Side-chain swaps in a minibinder for a DUF4384 domain-containing protein

The target is a DUF4384 domain-containing protein from Pseudomonadota.

Target sequence: MSLKRAAAQLVLASAALLSLAAHAQSFTAGTYMLQGGSYTIQIERQSDSELVVVEPNKRSVYARKSPGVYTFYNPNTSTLYGIRVIDATTVEAFKPERPDAAPSRLVLMSSGSTGGASAADTDKYEKLAEKYSALIESDPANVQSWVACSGVALKRANSTKAEADAYATQMASMLKQMDAASSPCPEVIAF

Starting binder sequence: NILESLKKFREVLVEQLKELQKMAAKAKGKKKAKLNFDIKILKFLLRRLDKVIKKEEKKEKKK

Co-folded model of the target and the binder:
């Protein structure tokens, strides 16, 4: 067995292992919370090689440097920041240049793009949806209103503002066709 | 008449469900997932509406 043949086999095996690692390193876009705290960030997928970390005051684009590892250089702090994917619901924030520092673990709270919706807003709309859903059964004379209100509330809890507003416009049109002079649920359908 | 109004409203929701299912059948990826979620919402609301319709039908029979 020549040294050239052995080297070629090692290169092929290494390439195969890198391909498997790349497929295993995916994350769920959504709101992540610092383990043991209340601090949250939004993580959005911009492309296969870029993610966006959204914080209250900034948006930072992290570029993939290796399977499951994304980095962002902040010139204002002269610091390289990292996001490491642990599994589909867990990431670590770390500093690649400080391997001795303990990473911060963040756990997925809610999935999907919220377009700026907060965890407090999501909880608010989930509670409103439950309220309106109960009225479907207890107030059947106004069931069309409560179905519309519950549907929009669920949409606001689980989609972007633009998507929820479009759905709310459809439901408002239906309510106006039923001669509603004002919205039965102004917190979710305004008119 | 409440029962007739509920049944007409049910027909509106069923037509919306058919359109969402048609769109979801053509869609892929994240768009399909969003449409499937909207379908789940609408199916849930239809189940609640059907319960109300059944209660109103019982009231009409007791008269």
């Amino acid at each position: 067995m020549s040294l050239k043949r052995a080297a070629a086999q090692l290169v092929l095996a290494s390439a195969a292992l890198l391909s498997l690692a790349a497929h295993a390193q995916s994350f769920t876009a959504g709101t992540y919370m610092l383990q043991g705290g209340s601090y949250t960030i939004q993580i959005e997928r911009q492309s296969d090689s870029e993610l966006v970390v959204v914080e209250p005051n900034k948006r930072s684009v992290y570029a993939r440097k290796s399977p499951g590892v994304y980095t962002f250089y902040n010139p204002n702090t002269s610091t390289l920041y990292g996001i490491r994917v642990i599994d589909a619901t867990t990431v670590e924030a770390f500093k690649p240049e400080r391997p001795d520092a303990a990473p911060s673990r963040l756990v997925l709270m809610s999935s999907g793009s919220t377009g700026g919706a907060s965890a407090a807003d999501t909880d608010k709309y989930e509670k409103l949806a439950e309220k309106y859903s109960a009225l479907i059964e207890s107030d059947p004379a106004n069931v069309q209103s409560w179905v519309a209100c519950s549907g929009v509330a669920l949409k606001r809890a689980n989609s972007t503002k633009a998507e929820a507003d479009a759905y709310a416009t459809q439901m408002a049109s239906m309510l106006k066709q039923m001669d509603a002079a004002s919205s039965p649920c102004p917190e979710v359908i305004a008119f | 008449n409440i029962l007739e109004s509920l049944k007409k409203f049910r027909e509106v929701l069923v037509e919306q469900l058919k359109e969402l299912q048609k769109m979801a059948a053509k869609a892929k990826g994240k768009k399909k997932a969003k449409l499937n979620f909207d379908i789940k919402i609408l199916k849930f609301l239809l189940r609640r509406l059907d319960k109300v319709i059944k209660k109103e039908e019982k009231k009409e029979k007791k008269k």

Every complex described here is a computed model, and every binding outcome is predicted from such models rather than measured.

Mutant 1. Q: Leu49, on the binder's second helix, grazes target Val143. Is L49V worth synthesizing for tighter binding? A: Likely so: predicted binding improves, and this becomes the baseline. The binder shifts, Val49 lightly touches target Ile136, Val143 and Val147, and binder Lys51 meets target Glu137. A shorter nonpolar side chain may let the helix settle more comfortably.

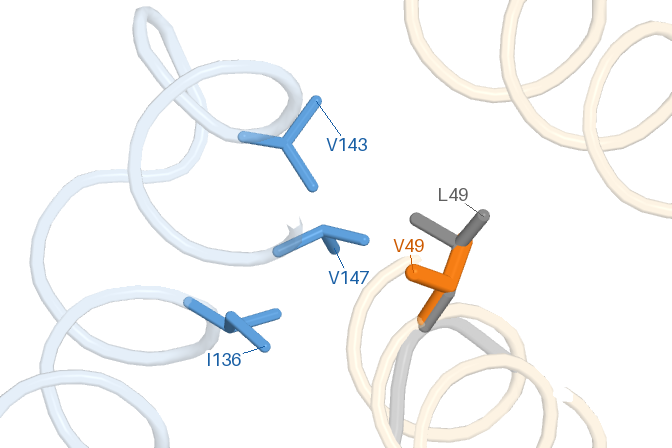
L49V near target Ile136, Val143 and Val147 (blue), with the old side chain (gray) overlaid on the pose of the new (orange). The close-ups each come from a single predicted structure, whose polar contacts are dashed; the description keeps to bonds found in a majority of the models.

Mutant 2. Q: Binder Lys30 has no lasting target contact, while Leu45 rests on target Val147. Do K30R and L45H make a better or a worse binder? A: A far better one, by prediction, and both carry forward. In a shifted pose, Arg30 remains free, while His45 keeps Val147 and adds packing and a hydrogen bond with target Ser150. Pairing with that hydroxyl plausibly explains the gain, though the swaps are not tested separately.

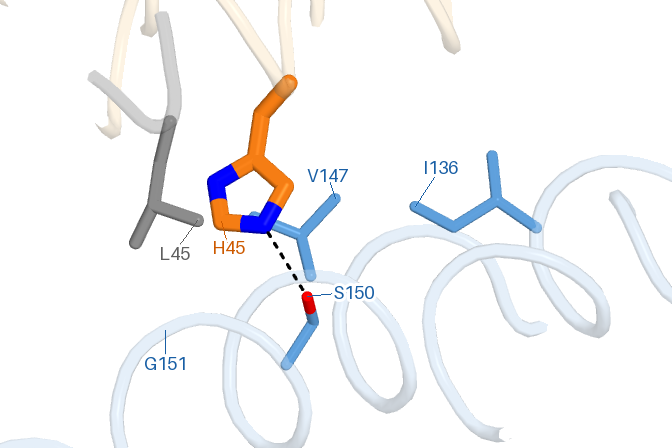
L45H with target Ile136, Val147, Ser150 and Gly151.

Mutant 3. Q: Binder Val49 now just brushes target Val143. True or false: V49T strengthens binding. A: False; predicted binding is much weaker, and Val49 stays. The mutant cannot be reliably placed on the target. Threonine resembles valine in shape, so its hydroxyl is probably unwelcome in a spot that accepts nonpolar leucine and valine.

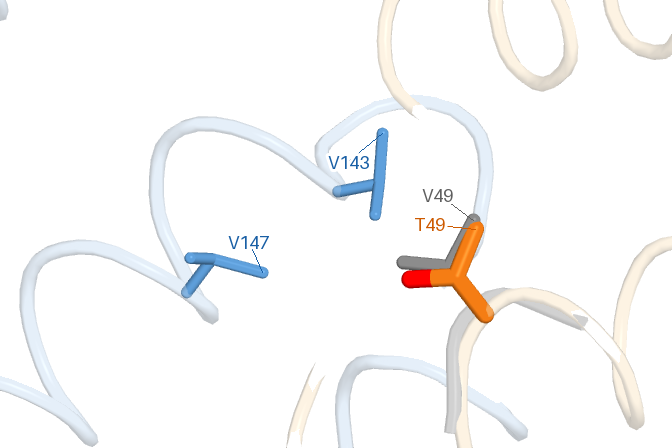
V49T laid onto the baseline pose, near target Val143 and Val147.

Mutant 4. Q: Binder Glu56, late in the second helix, lightly touches target Pro140. Is E56V worth making? A: No, it is expected to bind worse, so the baseline stands. Val56 makes no consistent target contact. Valine may be too short to reach, and its branched side chain is generally less suited to a helix.

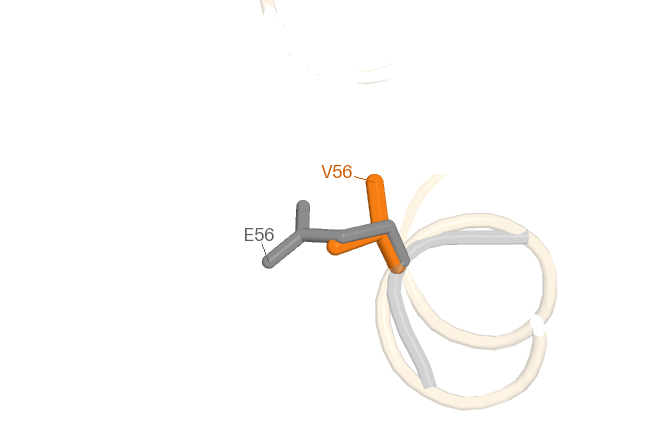
E56V, with the old binder overlaid on the new pose and no target residue close enough to show.

Mutant 5. Q: Phe9, on the binder's first helix, lies against target Val143, Gln144 and Val147; binder Arg30 has no steady partner. Would you judge F9A with R30E better or worse? A: Much worse, as modelled, and neither is kept. No dependable bound arrangement emerges. Removing a large ring from a mostly nonpolar patch is a likely cause, but the charge reversal could contribute.

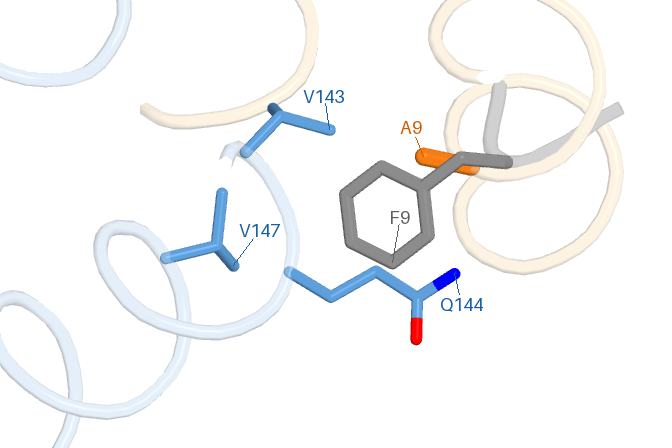
F9A laid onto the baseline pose, beside target Val143, Gln144 and Val147.

Mutant 6. Q: Binder Phe9 covers that same patch. True or false: F9H tightens binding. A: False; computed binding falls sharply, and Phe9 remains. The model finds no convincing placement. Histidine is aromatic but smaller and more polar, which suggests that the target's valines need a hydrophobic face and that a ring alone is insufficient.

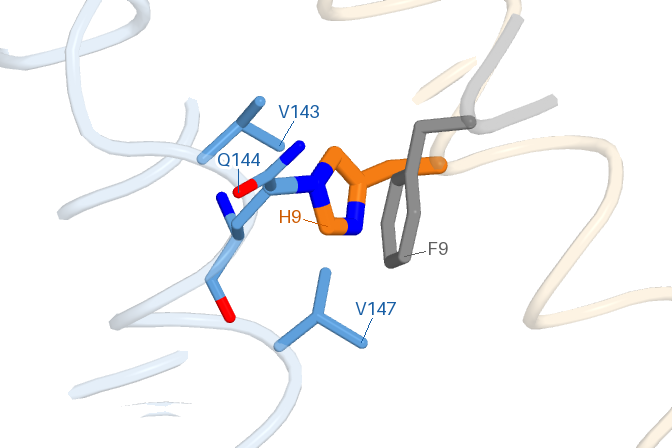
F9H with target Val143, Gln144 and Val147.

Mutant 7. Q: Binder Arg30 holds nothing on the target, while Phe44 presses on target Ser133 and Leu154. Is R30Y with F44R worth synthesizing? A: No, predicted binding is far worse, and both are dropped. The binder moves, and Tyr30 reaches target Thr31 and Thr40, making a backbone hydrogen bond to the latter. Arg44 only skims target Ala129, Glu130, Ser133 and Leu154. Binder Ile41 loses target Lys155, and binder His45 loses target Ser150. The new contacts apparently cannot repay the disruption of central ones; either swap could be responsible.

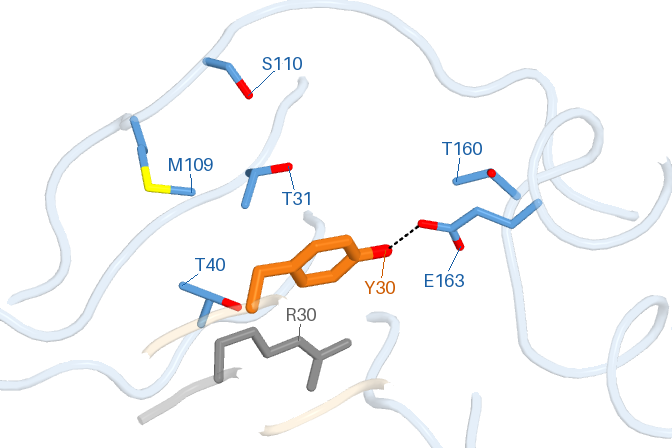
R30Y with nearby target residues, including Thr31, Thr40 and Glu163.

Mutant 8. Q: Binder Ile41 sits against target Leu154 and Lys155. Does I41W give a better or a worse binder? A: A far worse one in the prediction, so Ile41 stays. No trustworthy pose results, probably because tryptophan's double ring is too bulky for this space between helices.

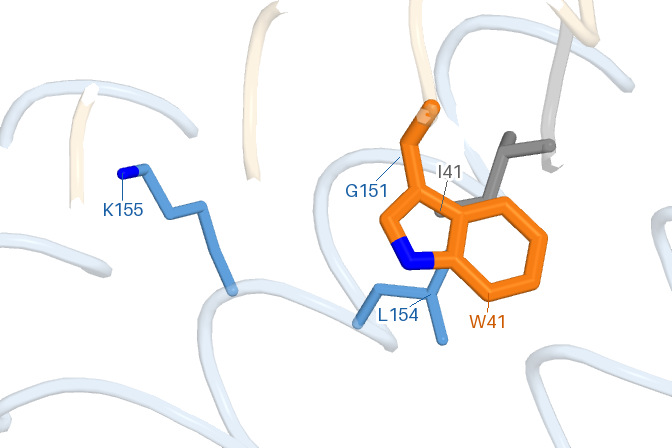
I41W with target Gly151, Leu154 and Lys155.

Mutant 9. Q: Lys22, on the binder's first helix, has no regular contact with the target. True or false: K22A strengthens binding. A: False; modelled binding is far weaker, and the baseline holds. Ala22 is equally unengaged, although the pose changes and binder Lys55 gains a salt bridge to target Glu137. The contacts do not explain this loss.

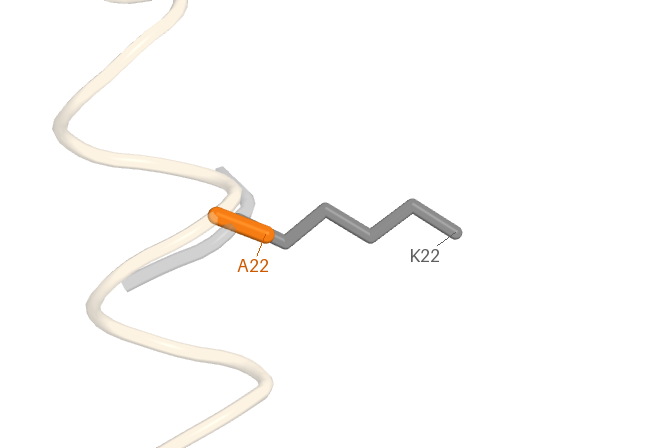
K22A, with no target residue near enough to draw.

Mutant 10. Q: Binder Ile41, again, contacts target Leu154 and Lys155. Is I41L worth making? A: No, it is predicted to bind far worse and is set aside. Leu41 keeps Leu154 but trades Lys155 for target Gly151. Binder Leu6 loses target Pro140, and binder His45 loses its packing and hydrogen bond with target Ser150. Since leucine matches isoleucine in size, this site seems to depend on shape as well as bulk.

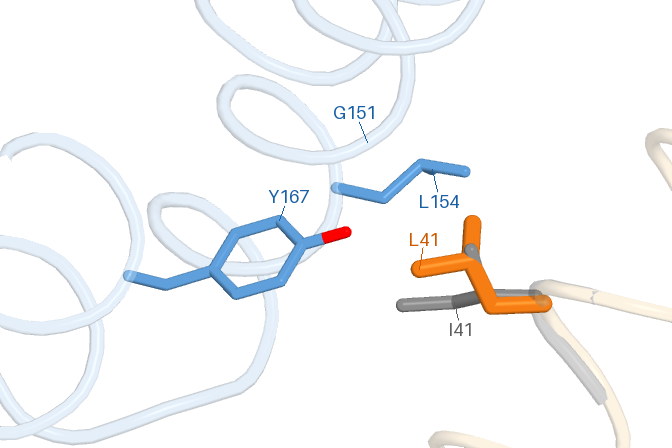
I41L near target Gly151, Leu154 and Tyr167, with the old binder overlaid on the new pose.

Mutant 11. Q: Binder Phe9 covers target Val143, Gln144 and Val147, and binder Val52 meets target Ile136, Glu137 and Pro140. Do F9M and V52I leave the binder better or worse? A: Far worse, by computation, and neither survives. The binder has no reliable placement. Flexible methionine may replace a flat ring poorly, or the larger isoleucine may crowd its neighbours.

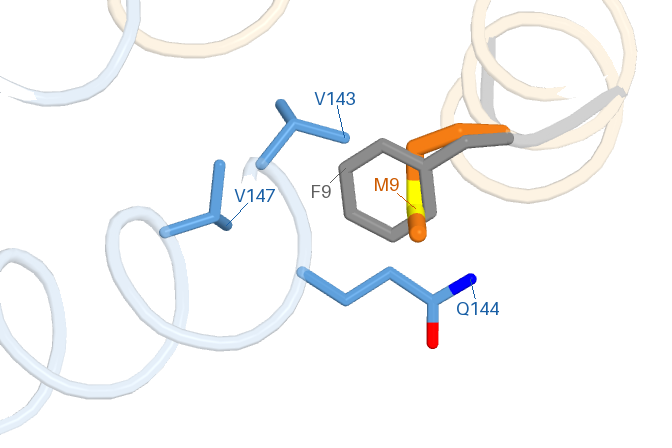
F9M laid onto the baseline pose, near target Val143, Gln144 and Val147.

Mutant 12. Q: Binder Ala33 lacks a steady target contact, while Lys51 lies against target Glu137 and forms a salt bridge with it. True or false: A33D with K51R strengthens binding. A: True; predicted binding improves, and both join the baseline. The pose shifts, Asp33 stays free, and Arg51 keeps the salt bridge without the packing. Arginine's broad charged tip may suit the glutamate, but the contacts do not reveal which swap helps.

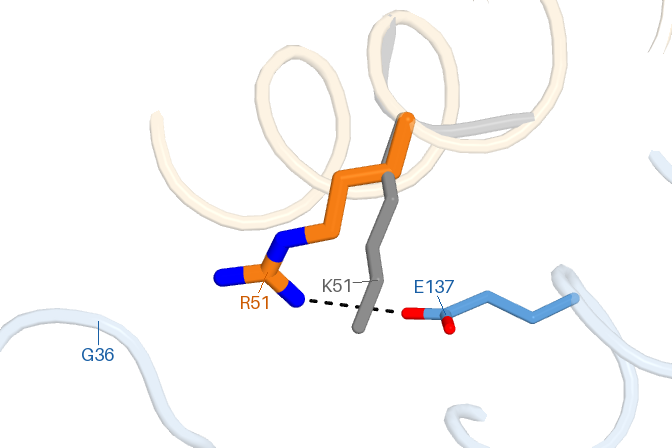
K51R near target Gly36 and Glu137, with the old binder overlaid on the new pose.

Mutant 13. Q: Binder Asp38 forms a salt bridge with target Lys155, and binder Glu56 grazes target Pro140. Does D38E with E56M merit synthesis? A: No, weaker binding is expected, and the baseline is unchanged. Glu38 keeps the bridge, but Met56 has no stable contact. As the binder shifts, its Lys55 pairs with target Glu137 and its Lys34 loses packing against target Glu163. Both replacements of Glu56 accompany losses, hinting that it matters, though lengthening residue 38 may also cost something.

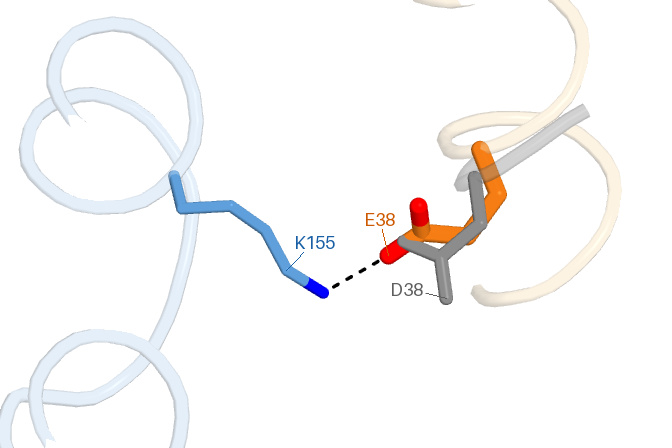
D38E with target Lys155.

Mutant 14. Q: Binder Phe9 rests on target Val143, Gln144 and Val147; binder His45 touches Val147 and hydrogen-bonds to target Ser150. How would you assess F9E with H45L, better or worse? A: Much worse in the model, so both are discarded. Glu9 still contacts the patch, while Leu45 only brushes target Val147, Ser150 and Gly151. The shifted binder adds contacts from Phe44 to target Leu154 and from Lys55 to target Glu137. Placing a charge against valines and losing the hydrogen bond probably outweigh these additions.

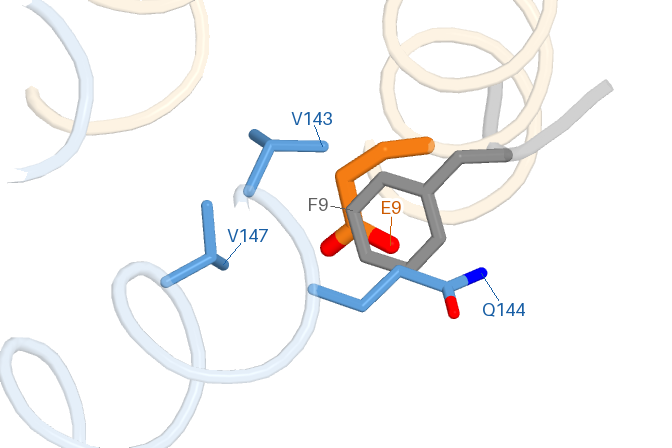
F9E with target Val143, Gln144 and Val147.

Mutant 15. Q: Binder Leu6, on the first helix, leans on target Pro140 and Val143, and binder Arg51 pairs with target Glu137. True or false: L6I with R51Q tightens binding. A: False; predicted binding weakens, and neither is retained. Ile6 keeps only Pro140, and Gln51 scarcely reaches Glu137. Binder Arg48 gains a hydrogen bond to target Ser133, and binder Lys55 a bridge to Glu137, but these seem not to offset the lost packing, the lost charge, or both.

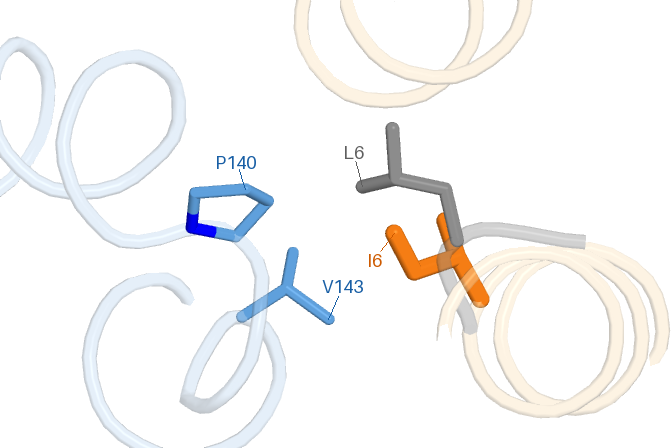
L6I with target Pro140 and Val143.

Mutant 16. Q: Binder Lys34 lies along target Glu163 and makes a salt bridge to it. Is K34I worth synthesizing? A: Yes, probably: computed binding improves, giving a new baseline. Ile34 still rests against Glu163, and in the adjusted pose binder Arg30 takes over the salt bridge. Dividing packing and charge pairing between residues a helical turn apart may work better than having one lysine do both.

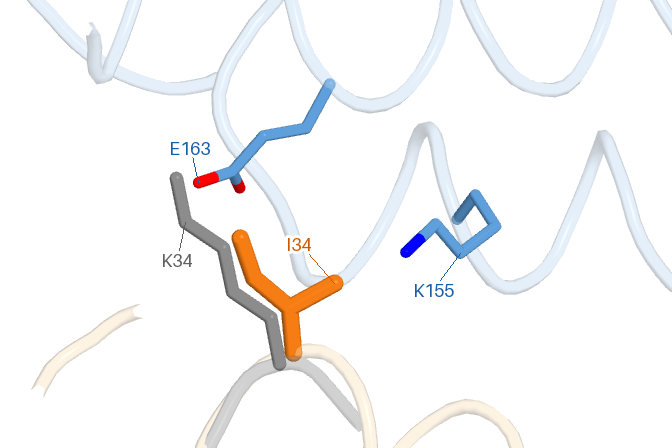
K34I near target Lys155 and Glu163, with the old binder overlaid on the new pose.

Mutant 17. Q: Binder Phe37 contacts target Lys155 and Asn158, binder Val52 meets target Ile136, Glu137 and Pro140, and binder Lys55 grazes Glu137. Do F37L, V52A and K55R make a better or a worse binder? A: A better one, as predicted, and all are kept. Leu37 retains Asn158, Ala52 retains Ile136 and Glu137, and Arg55 brushes target Glu137 and Ser138. Binder Phe44 and Arg51 gain packing against target Leu154 and Glu137, respectively, and binder Arg48 gains a salt bridge to target Glu130. Smaller side chains may let their neighbours engage more fully, though no single swap can be credited.

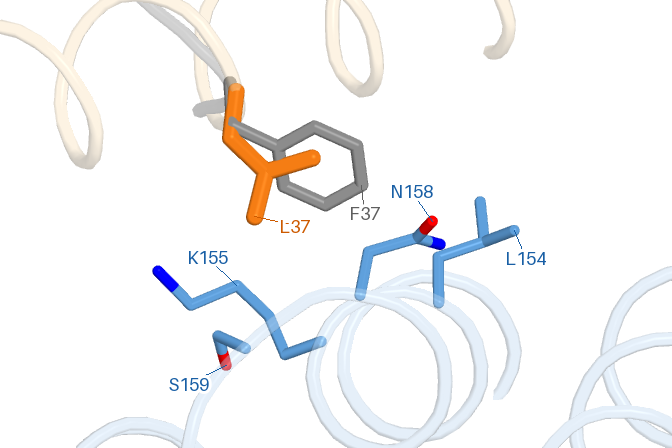
F37L with target Leu154, Lys155, Asn158 and Ser159.

The best design overall is mutant 17, predicted to bind far better than the start. It carries K30R, A33D, K34I, F37L, L45H, L49V, K51R, V52A and K55R.

Final binder sequence: NILESLKKFREVLVEQLKELQKMAAKAKGRKKDILNLDIKILKFHLRRVDRAIKREEKKEKKK

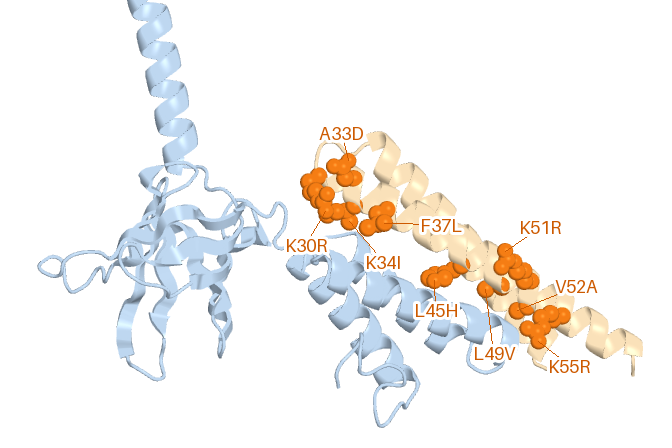
The final complex, with the target pale blue, the binder pale orange and the side chains that differ from the start as orange spheres.

What does this target want from a binder? The predictions favor a closely fitted, mostly nonpolar centre: binder Phe9 over target Val143 and Val147, binder Ile2 and Leu6 by target Pro140, and binder Ile41 and Phe44 against target Leu154. They also favor a compact nonpolar valine at binder position 49, and a histidine at 45 that can hydrogen-bond to target Ser150.

Around that centre, the favored design matches charges: binder Arg30 with target Glu163, binder Asp38 with target Lys155, binder Arg48 with target Glu130 and Glu137, and binder Arg51 with Glu137 too. Nonpolar binder residues Ile34, Leu37 and Ala52 supply packing alongside these pairs.

The predictions argue against replacing binder Phe9, enlarging or reshaping Ile41, adding polarity at 49, or exchanging Glu56 for a nonpolar residue. They also caution against treating a residue such as binder Lys22 as expendable because it lacks target contacts, and against accepting new contacts at the edge at the expense of those in the centre.